The starting design was a 63-residue minibinder, a pair of helices laid against a helical face of a zinc finger SWIM domain-containing protein from Haloferax. All structures and binding effects described here were computed, and none was measured.

Target sequence: MPPDRGEQIDAVLTDIDEEDLQTFVRDELSRDSGMLGRFLARFGTGPGKSHTEYNQDVNDLFEKHTDRYPVVVEAIDFSQFTDVGEHYHERGRYRQAAAVYRGLVAGIDDNIHLVDAAYDYYARVFREGLAEREGAKPPSSRSIEDASREGIQRPHESQTR

Starting binder: MEKMTKEELIKYLKEVYDRLVKLYRRYKKYAKKNGNKATDEAAKKIFKSVLGLVEAQIKALQQ

Predicted complex (target, then binder):
């Protein structure tokens, strides 16, 4: 019978060299911003991640939710941020907790347009599904997509967006 | 006074809550105008979830 996952983990931890373990942890934390945030909230004594870094994490979370569709079509779980904030406030580190929430609200504000844009996506899918069922030609909300051809709005380069 | 107090964090979270409510009201006007039920449901889930999480943290701090 194979050992359970916990027994497998414990066996490795018992035998692993401390320096190798620290190197592994450092490397994983360097590539996983969410794990880094949890690690610093739980164990760190320095300033932790900035509100800008949390904002970027929120941006990345919204981007993940657009992998299948060009808009956000499903609920997003923000508990990963409030869990980090909770770790900080339970340690009495209220300024660091506030940075989490500042980044959270700013990131949502930055990305709510992806939910706003879902209107055209949902409306088109619904009308096309209904038209197939009834055999009618779908009326096109694609005129928004065609506007990109008509809107020969060549940015003059210096526009910030 | 560089260190934030618990009371200051509670006040800040209430401000975050209010800002999230304002963001939702903006979106709800858009969704109501266009009548897209599926879009409205996605927005409701996003904002209900995050507002609930922030409220829970306020309550935890007040205990």
């Amino acid at each position: 019978m194979p050992p359970d996952r916990g027994e497998q983990i414990d066996a490795v931890l018992t035998d692993i060299d401390e320096e190798d373990l620290q190197t592994f942890v450092r490397d994983e934390l360097s590539r996983d911003s969410g794990m880094l945030g949890r690690f610093l909230a739980r164990f760190g004594t320095g300033p932790g991640k900035s509100h800008t870094e949390y904002n970027q994490d929120v941006n990345d979370l919204f981007e993940k939710h657009t992998d299948r569709y060009p808009v956000v079509v499903e609920a997003i779980d923000f508990s990963q941020f409030t869990d980090v904030g909770e770790h900080y406030h339970e340690r009495g580190r209220y300024r660091q907790a506030a940075a989490v929430y500042r980044g959270l609200v700013a990131g949502i504000d930055d990305n709510i347009h992806l939910v706003d844009a879902a209107y055209d996506y949902y409306a088109r899918v619904f009308r096309e599904g209904l038209a197939e069922r009834e055999g009618a030609k779908p009326p096109s909300s694609r005129s928004i997509e065609d506007a990109s051809r008509e809107g020969i709005q060549r940015p003059h380069e210096s526009q910030t967006r | 006074m560089e260190k934030m107090t618990k009371e200051e964090l509670i006040k800040y979270l209430k401000e975050v809550y209010d800002r999230l409510v304002k963001l939702y009201r903006r979106y709800k006007k858009y969704a109501k105008k266009n009548g897209n039920k599926a879009t409205d449901e996605a927005a409701k889930k996003i904002f209900k979830s995050v507002l609930g999480l922030v409220e829970a943290q306020i309550k935890a701090l007040q205990q």

At one end of the interface, binder Met4, Leu9 and Tyr12 covered a patch around target Tyr94 and Ala98. In the middle, binder Val16, Leu20, Ile46, Phe47 and Val50 met a hydrophobic strip including target Phe78, Val105 and Ile108, while binder Arg19 and Arg26 formed salt bridges with target Asp109. The turn between the binder's helices rested on target Tyr119.

The first mutant was Asn34Phe, at the end of helix 1, where the asparagine lay against target Tyr119 and hydrogen-bonded to it through its own backbone. The modelled interface deteriorated sharply. The phenylalanine only grazed Tyr119, the hydrogen bond disappeared, and binder Leu20 came away from target Ile108. A bulky ring may have unseated this end of the binder, and the starting design remained the current lead.

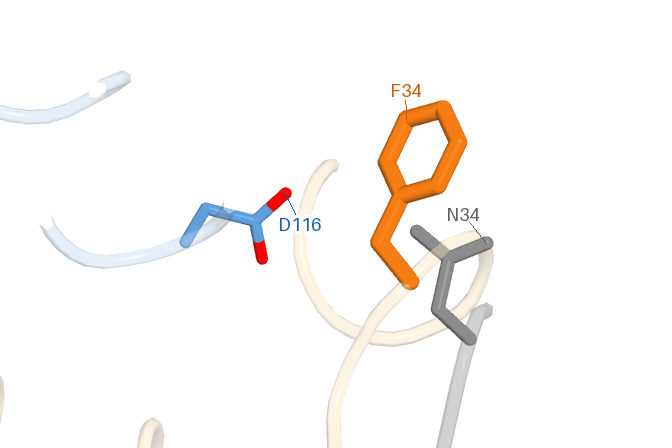
Asn34Phe near target Asp116, with the old binder superposed on the new pose; close-ups show the old side chain in gray, the new one in orange and target residues in blue. Dashes in these pictures mark polar contacts in a single prediction; the text counts only contacts that most of the models share.

Arg19Glu reversed the charge of a helix 1 residue that touched target Val105 and paired with target Asp109. Predicted binding was essentially unchanged, so the substitution was not kept. The glutamate still touched Val105 but made no salt bridge, which suggests that this ion pair contributed little.

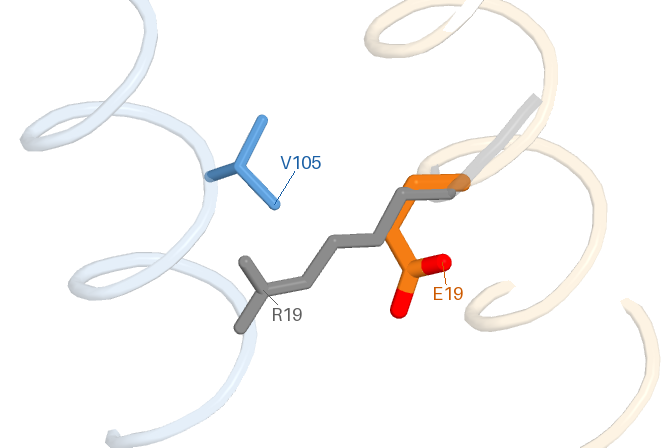
Arg19Glu beside target Val105, with the old binder superposed on the new pose.

In helix 2, Ile46Leu altered a side chain that rested on target Phe78. This was predicted to stabilize the complex, and the mutant became the current lead. The leucine kept Phe78 and also reached target Phe62. Branching one carbon farther from the backbone probably let it fit this aromatic patch better, and leucine is also generally more comfortable in a helix.

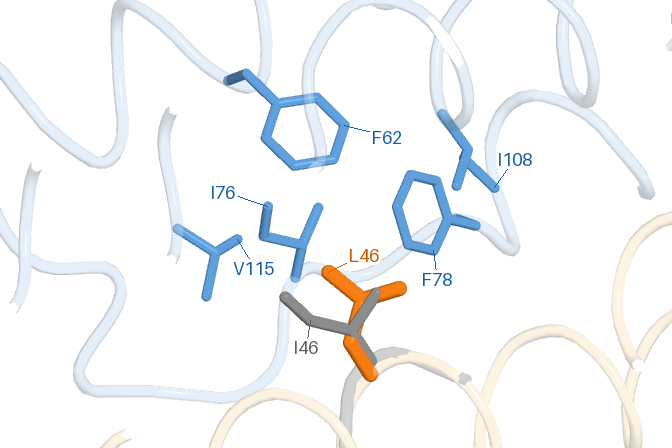
Ile46Leu among target Phe62, Phe78 and Ile108, with the old binder superposed on the new pose.

Leu9Tyr put an aromatic ring early in helix 1, where the leucine nestled against target Tyr94, Ala97 and Ala98. It was predicted to weaken binding greatly and was discarded. The tyrosine kept those neighbors and added target His89, but the binder moved, separating its Tyr27 from target Ile112 and its Leu53 from target Phe78. The ring was probably too large for the site, despite some new contacts elsewhere.

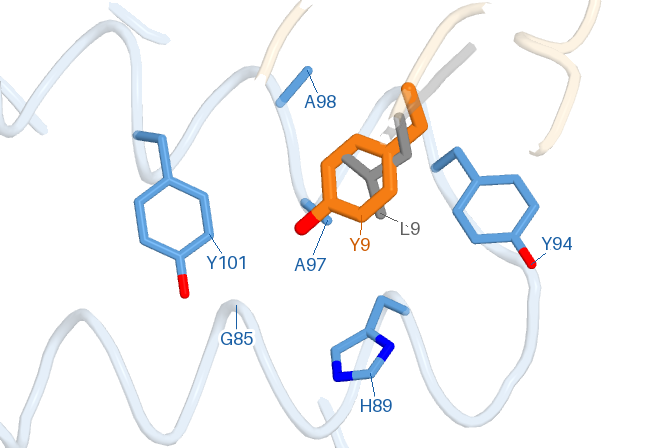
Leu9Tyr among target His89, Tyr94, Ala97 and Ala98.

Leu9Tyr was then paired with Asn36Asp, which changed a residue in the binder's turn that only brushed target Asp120. The pair was predicted to destabilize the complex severely and was dropped. No reliable binding pose emerged, so there were no new contacts to interpret. The tyrosine had been damaging alone, and the aspartate's own effect could not be judged.

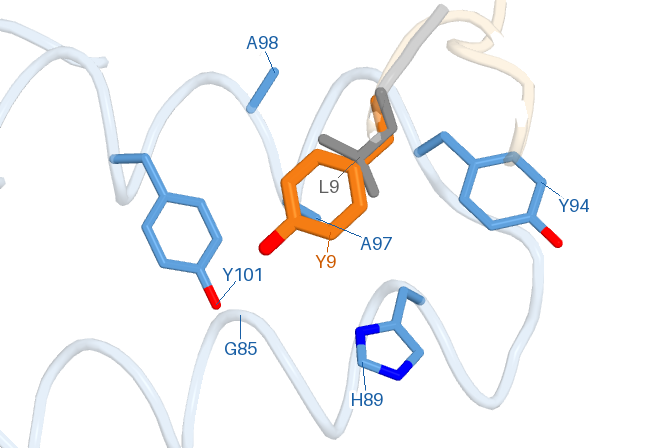
Leu9Tyr, superposed on the earlier design's pose, near target Tyr94, Ala97 and Ala98.

Ala42Arg and Ala60Lys came together in helix 2. Ala42 had hardly reached target Val72, and Ala60 had no consistent partner. The modelled interface improved, and both substitutions joined Leu46 in the current lead.

Arg42 lay against target Glu74 and Val115, while Lys60 formed a salt bridge with target Glu86. Binder Gln57 also gained a hydrogen bond to Glu86, and binder Leu46 added target Glu74 and Ile112, though binder Thr39 left target Tyr119. Long, positive side chains plausibly suited the acidic residues flanking the hydrophobic strip, but neither substitution was tested alone.

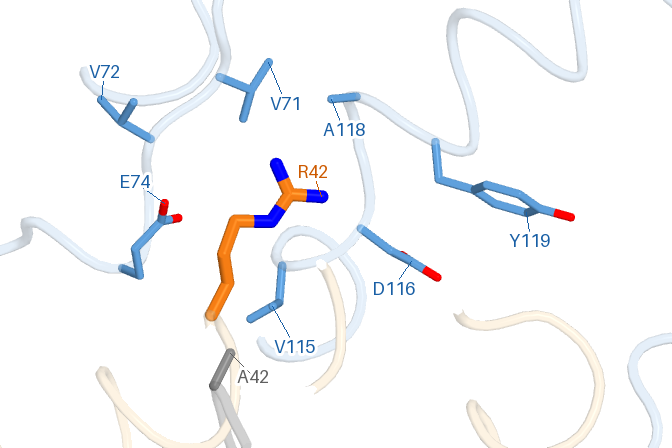
Ala42Arg with target Val72, Glu74 and Val115.

Another mutant combined Glu2Met with Leu53Ile. Near the binder's N-terminus, the backbone of Glu2 hydrogen-bonded to target Arg95, and in helix 2, Leu53 sat on target Phe78, Ser79 and Thr82. Predicted binding weakened markedly, and neither substitution was kept. Met2 scarcely met Arg95, and although Ile53 retained the same partners, binder Leu46 lost target Glu74 and Ile112. The missing hydrogen bond, a poorer fit of the β-branched isoleucine, or both could have been responsible.

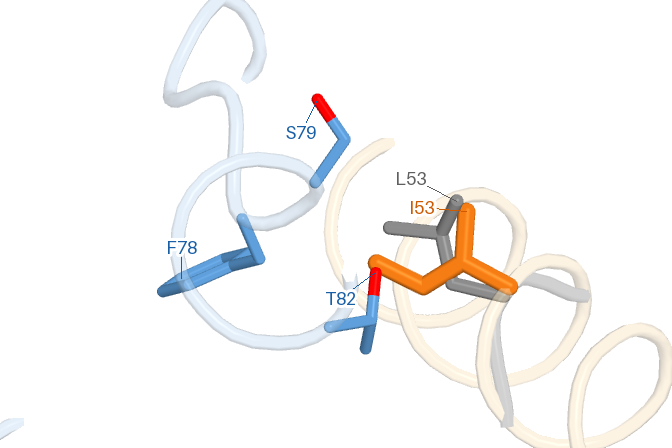
Leu53Ile against target Phe78, Ser79 and Thr82.

Lys33Gln removed a charge late in helix 1, at a position with no lasting target contact. The modelled interface was about as good as before, and the current lead stood. The glutamine also stayed clear of the target, as would be expected of an exposed position.

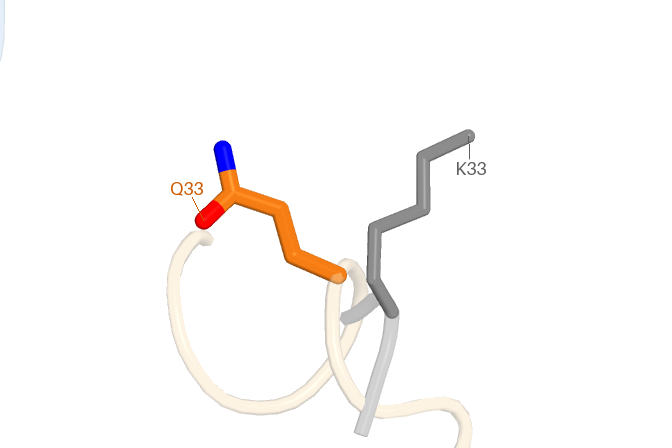
Lys33Gln, with the old binder superposed on the new pose and no target residue close enough to draw.

Asn34Glu returned to the end of helix 1, where the asparagine no longer held a steady target contact in the current lead. Predicted stability hardly moved, and the asparagine stayed. The glutamate found no partner either. Its tolerance, unlike phenylalanine's, could reflect its polarity or the different seating of the binder by this stage.

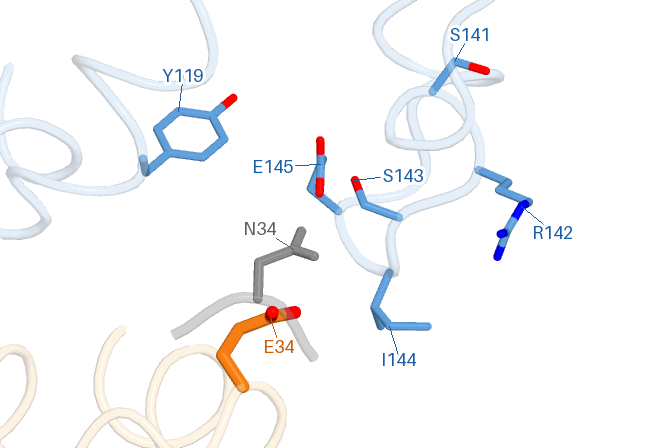
Asn34Glu near target Tyr119 and Arg142.

Arg19Tyr and Tyr27Thr were made together in helix 1, where Arg19 now touched only target Val105, and Tyr27 covered target Ile112 and Val115. They were predicted neither to strengthen nor to weaken binding appreciably, and were set aside. Tyr19 kept Val105, hydrogen-bonded to target Asp109 and spread along the target's loop from Ile152 to His156. The small Thr27 made only glancing contacts, and binder Leu20, Leu23 and Leu46 each lost a partner. Gains and losses may have cancelled, or the loop contacts may have been worth little.

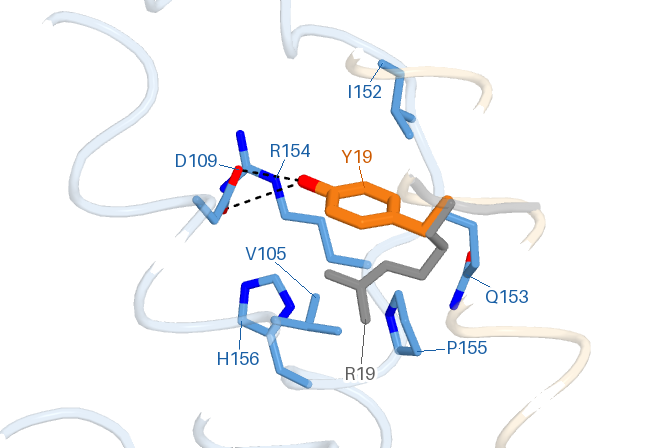
Arg19Tyr with target Val105, Asp109 and Ile152 to His156, with the old binder superposed on the new pose.

Tyr27Asp replaced the same ring over target Ile112 and Val115 with a short acidic side chain. The modelled interface held about level, leaving the current lead in place. The aspartate touched Ile112 but not Val115, and binder Val21 picked up target Ile152. Taken with the threonine mutant, this suggested that the ring was dispensable.

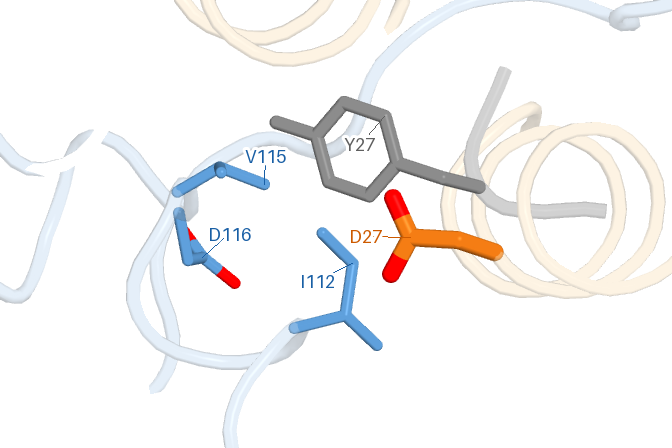
Tyr27Asp near target Ile112, Val115 and Asp116.

Just ahead of helix 1, Thr5Trp enlarged a residue that only skimmed target Tyr94. It was predicted to destabilize the complex and was rejected. The tryptophan engaged Tyr94 no better, so the contacts did not explain the result. Threonine often caps the start of a helix, and losing such a cap is one possibility.

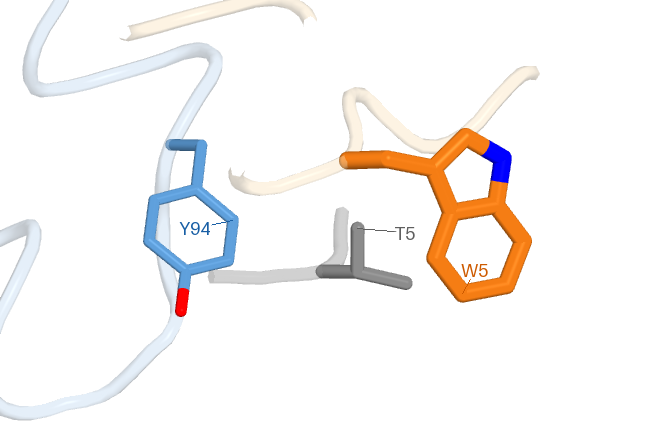
Thr5Trp beside target Tyr94.

Val16Leu was combined with Glu55Asp. Val16, in helix 1, lay on target Val105, while Glu55, in helix 2, had no regular target contact. Predicted binding stayed much the same, and the pair was not adopted. Leu16 extended to target Tyr101, which binder Gln57 also touched, and Asp55 remained unengaged. There seemed to be room for a larger aliphatic residue at position 16, without an evident benefit.

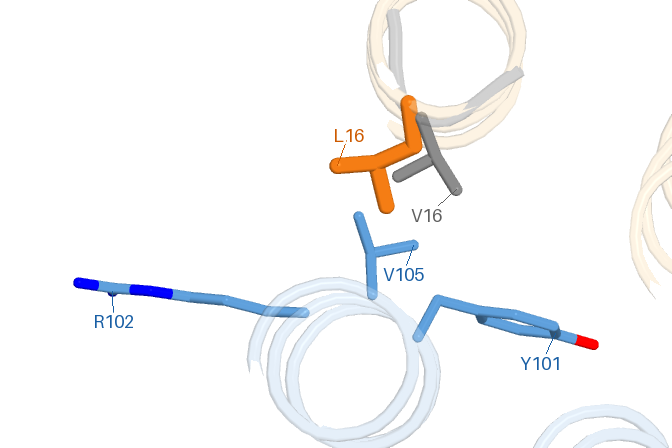
Val16Leu with target Tyr101, Arg102 and Val105.

Asp18Gln neutralized a helix 1 residue in marginal contact with target Pro155. There was no clear change in the predicted stability of the complex, so the aspartate was retained. The glutamine had no persistent partner, suggesting that the slight contact with the proline had counted for little.

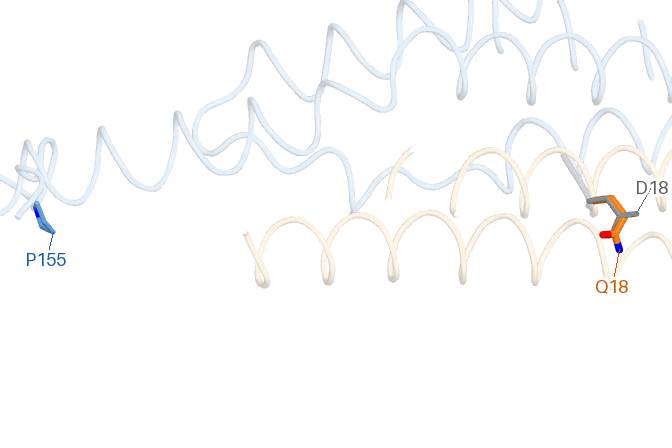
Asp18Gln near target Pro155.

Ala43Gly removed a helix 2 methyl group that just reached target Val115. The modelled interface neither improved nor deteriorated noticeably, and the current lead was unchanged. The glycine stayed on the fringe of Val115. Elsewhere, binder Tyr30 gained a hydrogen bond to target Asp116 and binder Leu46 lost target Ile112, changes that may have offset each other.

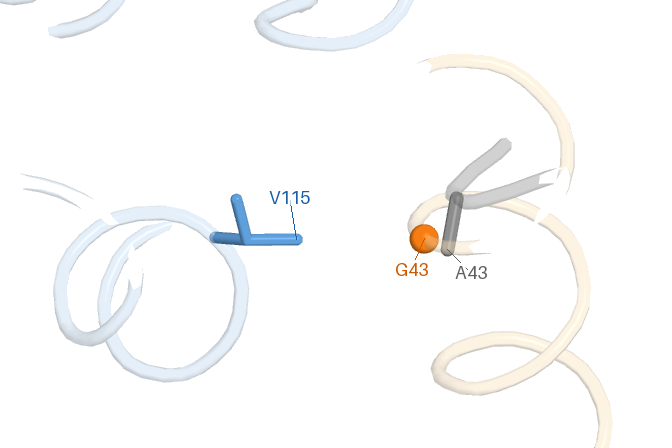
Ala43Gly beside target Val115.

Lys14Arg exchanged one positive residue for another in helix 1, where the lysine leaned on target Glu157. The effect on predicted binding was negligible, and the lysine stayed. The arginine did not hold on to Glu157, so this contact with the target's loop was probably unimportant.

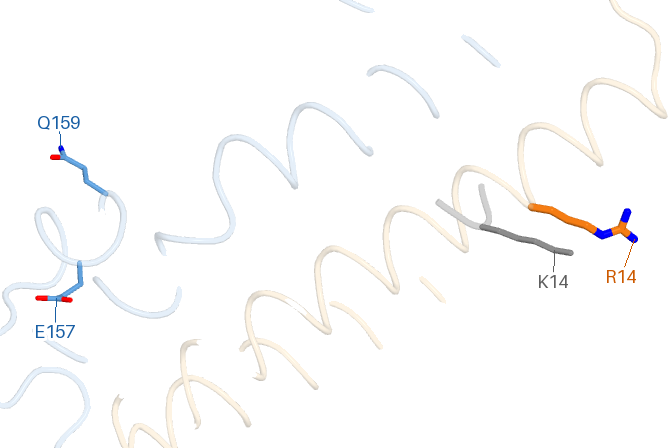
Lys14Arg near target Glu157 and Gln159.

Farther along helix 1, Tyr30Arg replaced a ring that lightly touched target Asp116 and Arg142. The complex was predicted to be about as stable as before, and the substitution was not carried forward. The arginine did form a salt bridge with Asp116, but an exposed ion pair may barely repay the cost of displacing water from its charges.

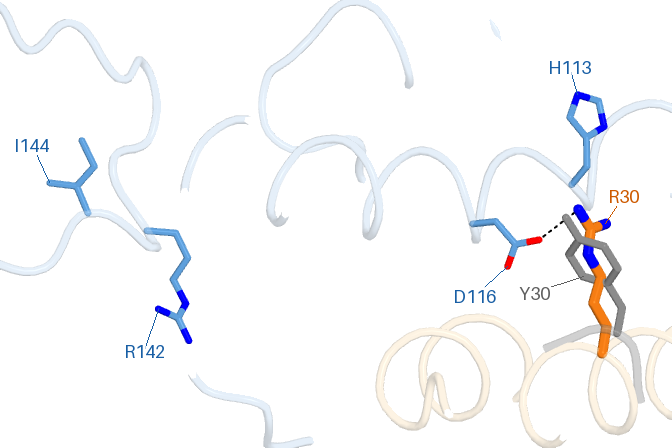
Tyr30Arg with target Asp116 and Arg142.

Tyr24Leu shortened a helix 1 side chain that lay against target Ile152. Once more the modelled interface was comparable to that of the current lead, which was kept. The leucine had no stable target contact, and binder Leu46 slipped off target Ile112. Neither contact appeared to be essential.

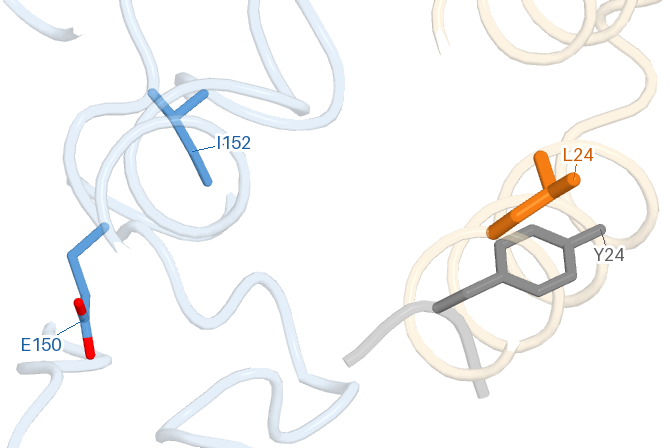
Tyr24Leu near target Glu150 and Ile152.

Leu23Phe and Phe47Tyr changed one residue in each helix. Leu23 had touched target Asp109, and Phe47 had rested on target Ile108 and Ile112. Together they left predicted binding roughly where it was, and neither was retained. Both new residues kept the old partners, while binder Leu20 lost target Ile108. The surface apparently accommodated the added bulk without profiting from it.

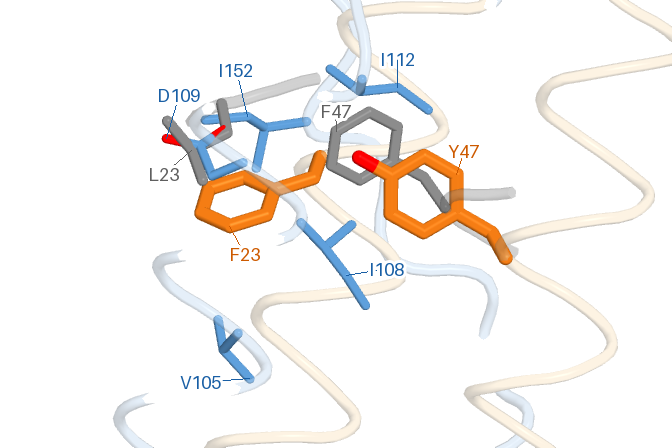
Leu23Phe and Phe47Tyr with target Ile108, Asp109 and Ile112.

The best design overall carried Ile46Leu, Ala42Arg and Ala60Lys, all in helix 2. Its interface was modelled with confidence, and it was predicted to bind more strongly than the starting design.

Final binder: MEKMTKEELIKYLKEVYDRLVKLYRRYKKYAKKNGNKATDERAKKLFKSVLGLVEAQIKKLQQ

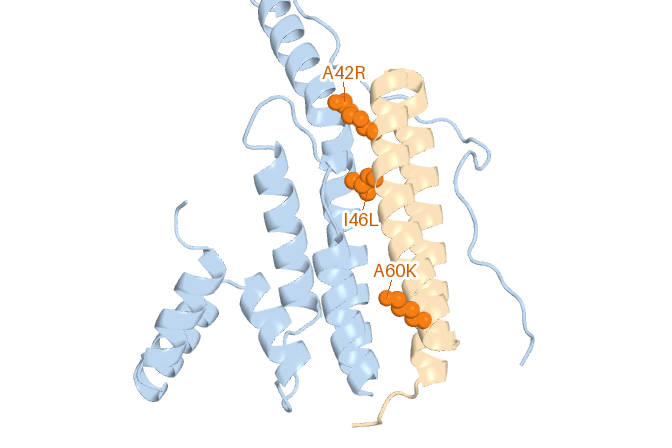
The whole final complex, with the target in pale blue, the binder in pale orange and the side chains that differ from the start as orange spheres.

For this target, the predictions favored a hydrophobic center with positive side chains at its acidic borders. Binder Val16, Leu20, Leu46, Phe47, Val50 and Leu53 covered the strip formed by target Phe62, Phe78, Val105, Ile108 and Ile112, and leucine was preferred to isoleucine at position 46. Binder Arg42 and Lys60, favored as a pair, met target Glu74 and Glu86. Binder Met4, Leu9 and Tyr12 held the patch around target Tyr94 and Ala98, where position 9 seemed to need a compact aliphatic residue. Binder Arg26 also paired with target Asp109, although its importance was never tested.

The predictions argued against large aromatic residues in the forms tried at binder positions 5, 9 and 34, and against combining Glu2Met with Leu53Ile. Binder positions 14, 18, 19, 24, 27, 30 and 33 accepted substitutions with little predicted effect, even when a salt bridge or loop contact came or went. What the models favored was a close fit and complementary charge along helix 2, with the packing at the start of helix 1 left undisturbed.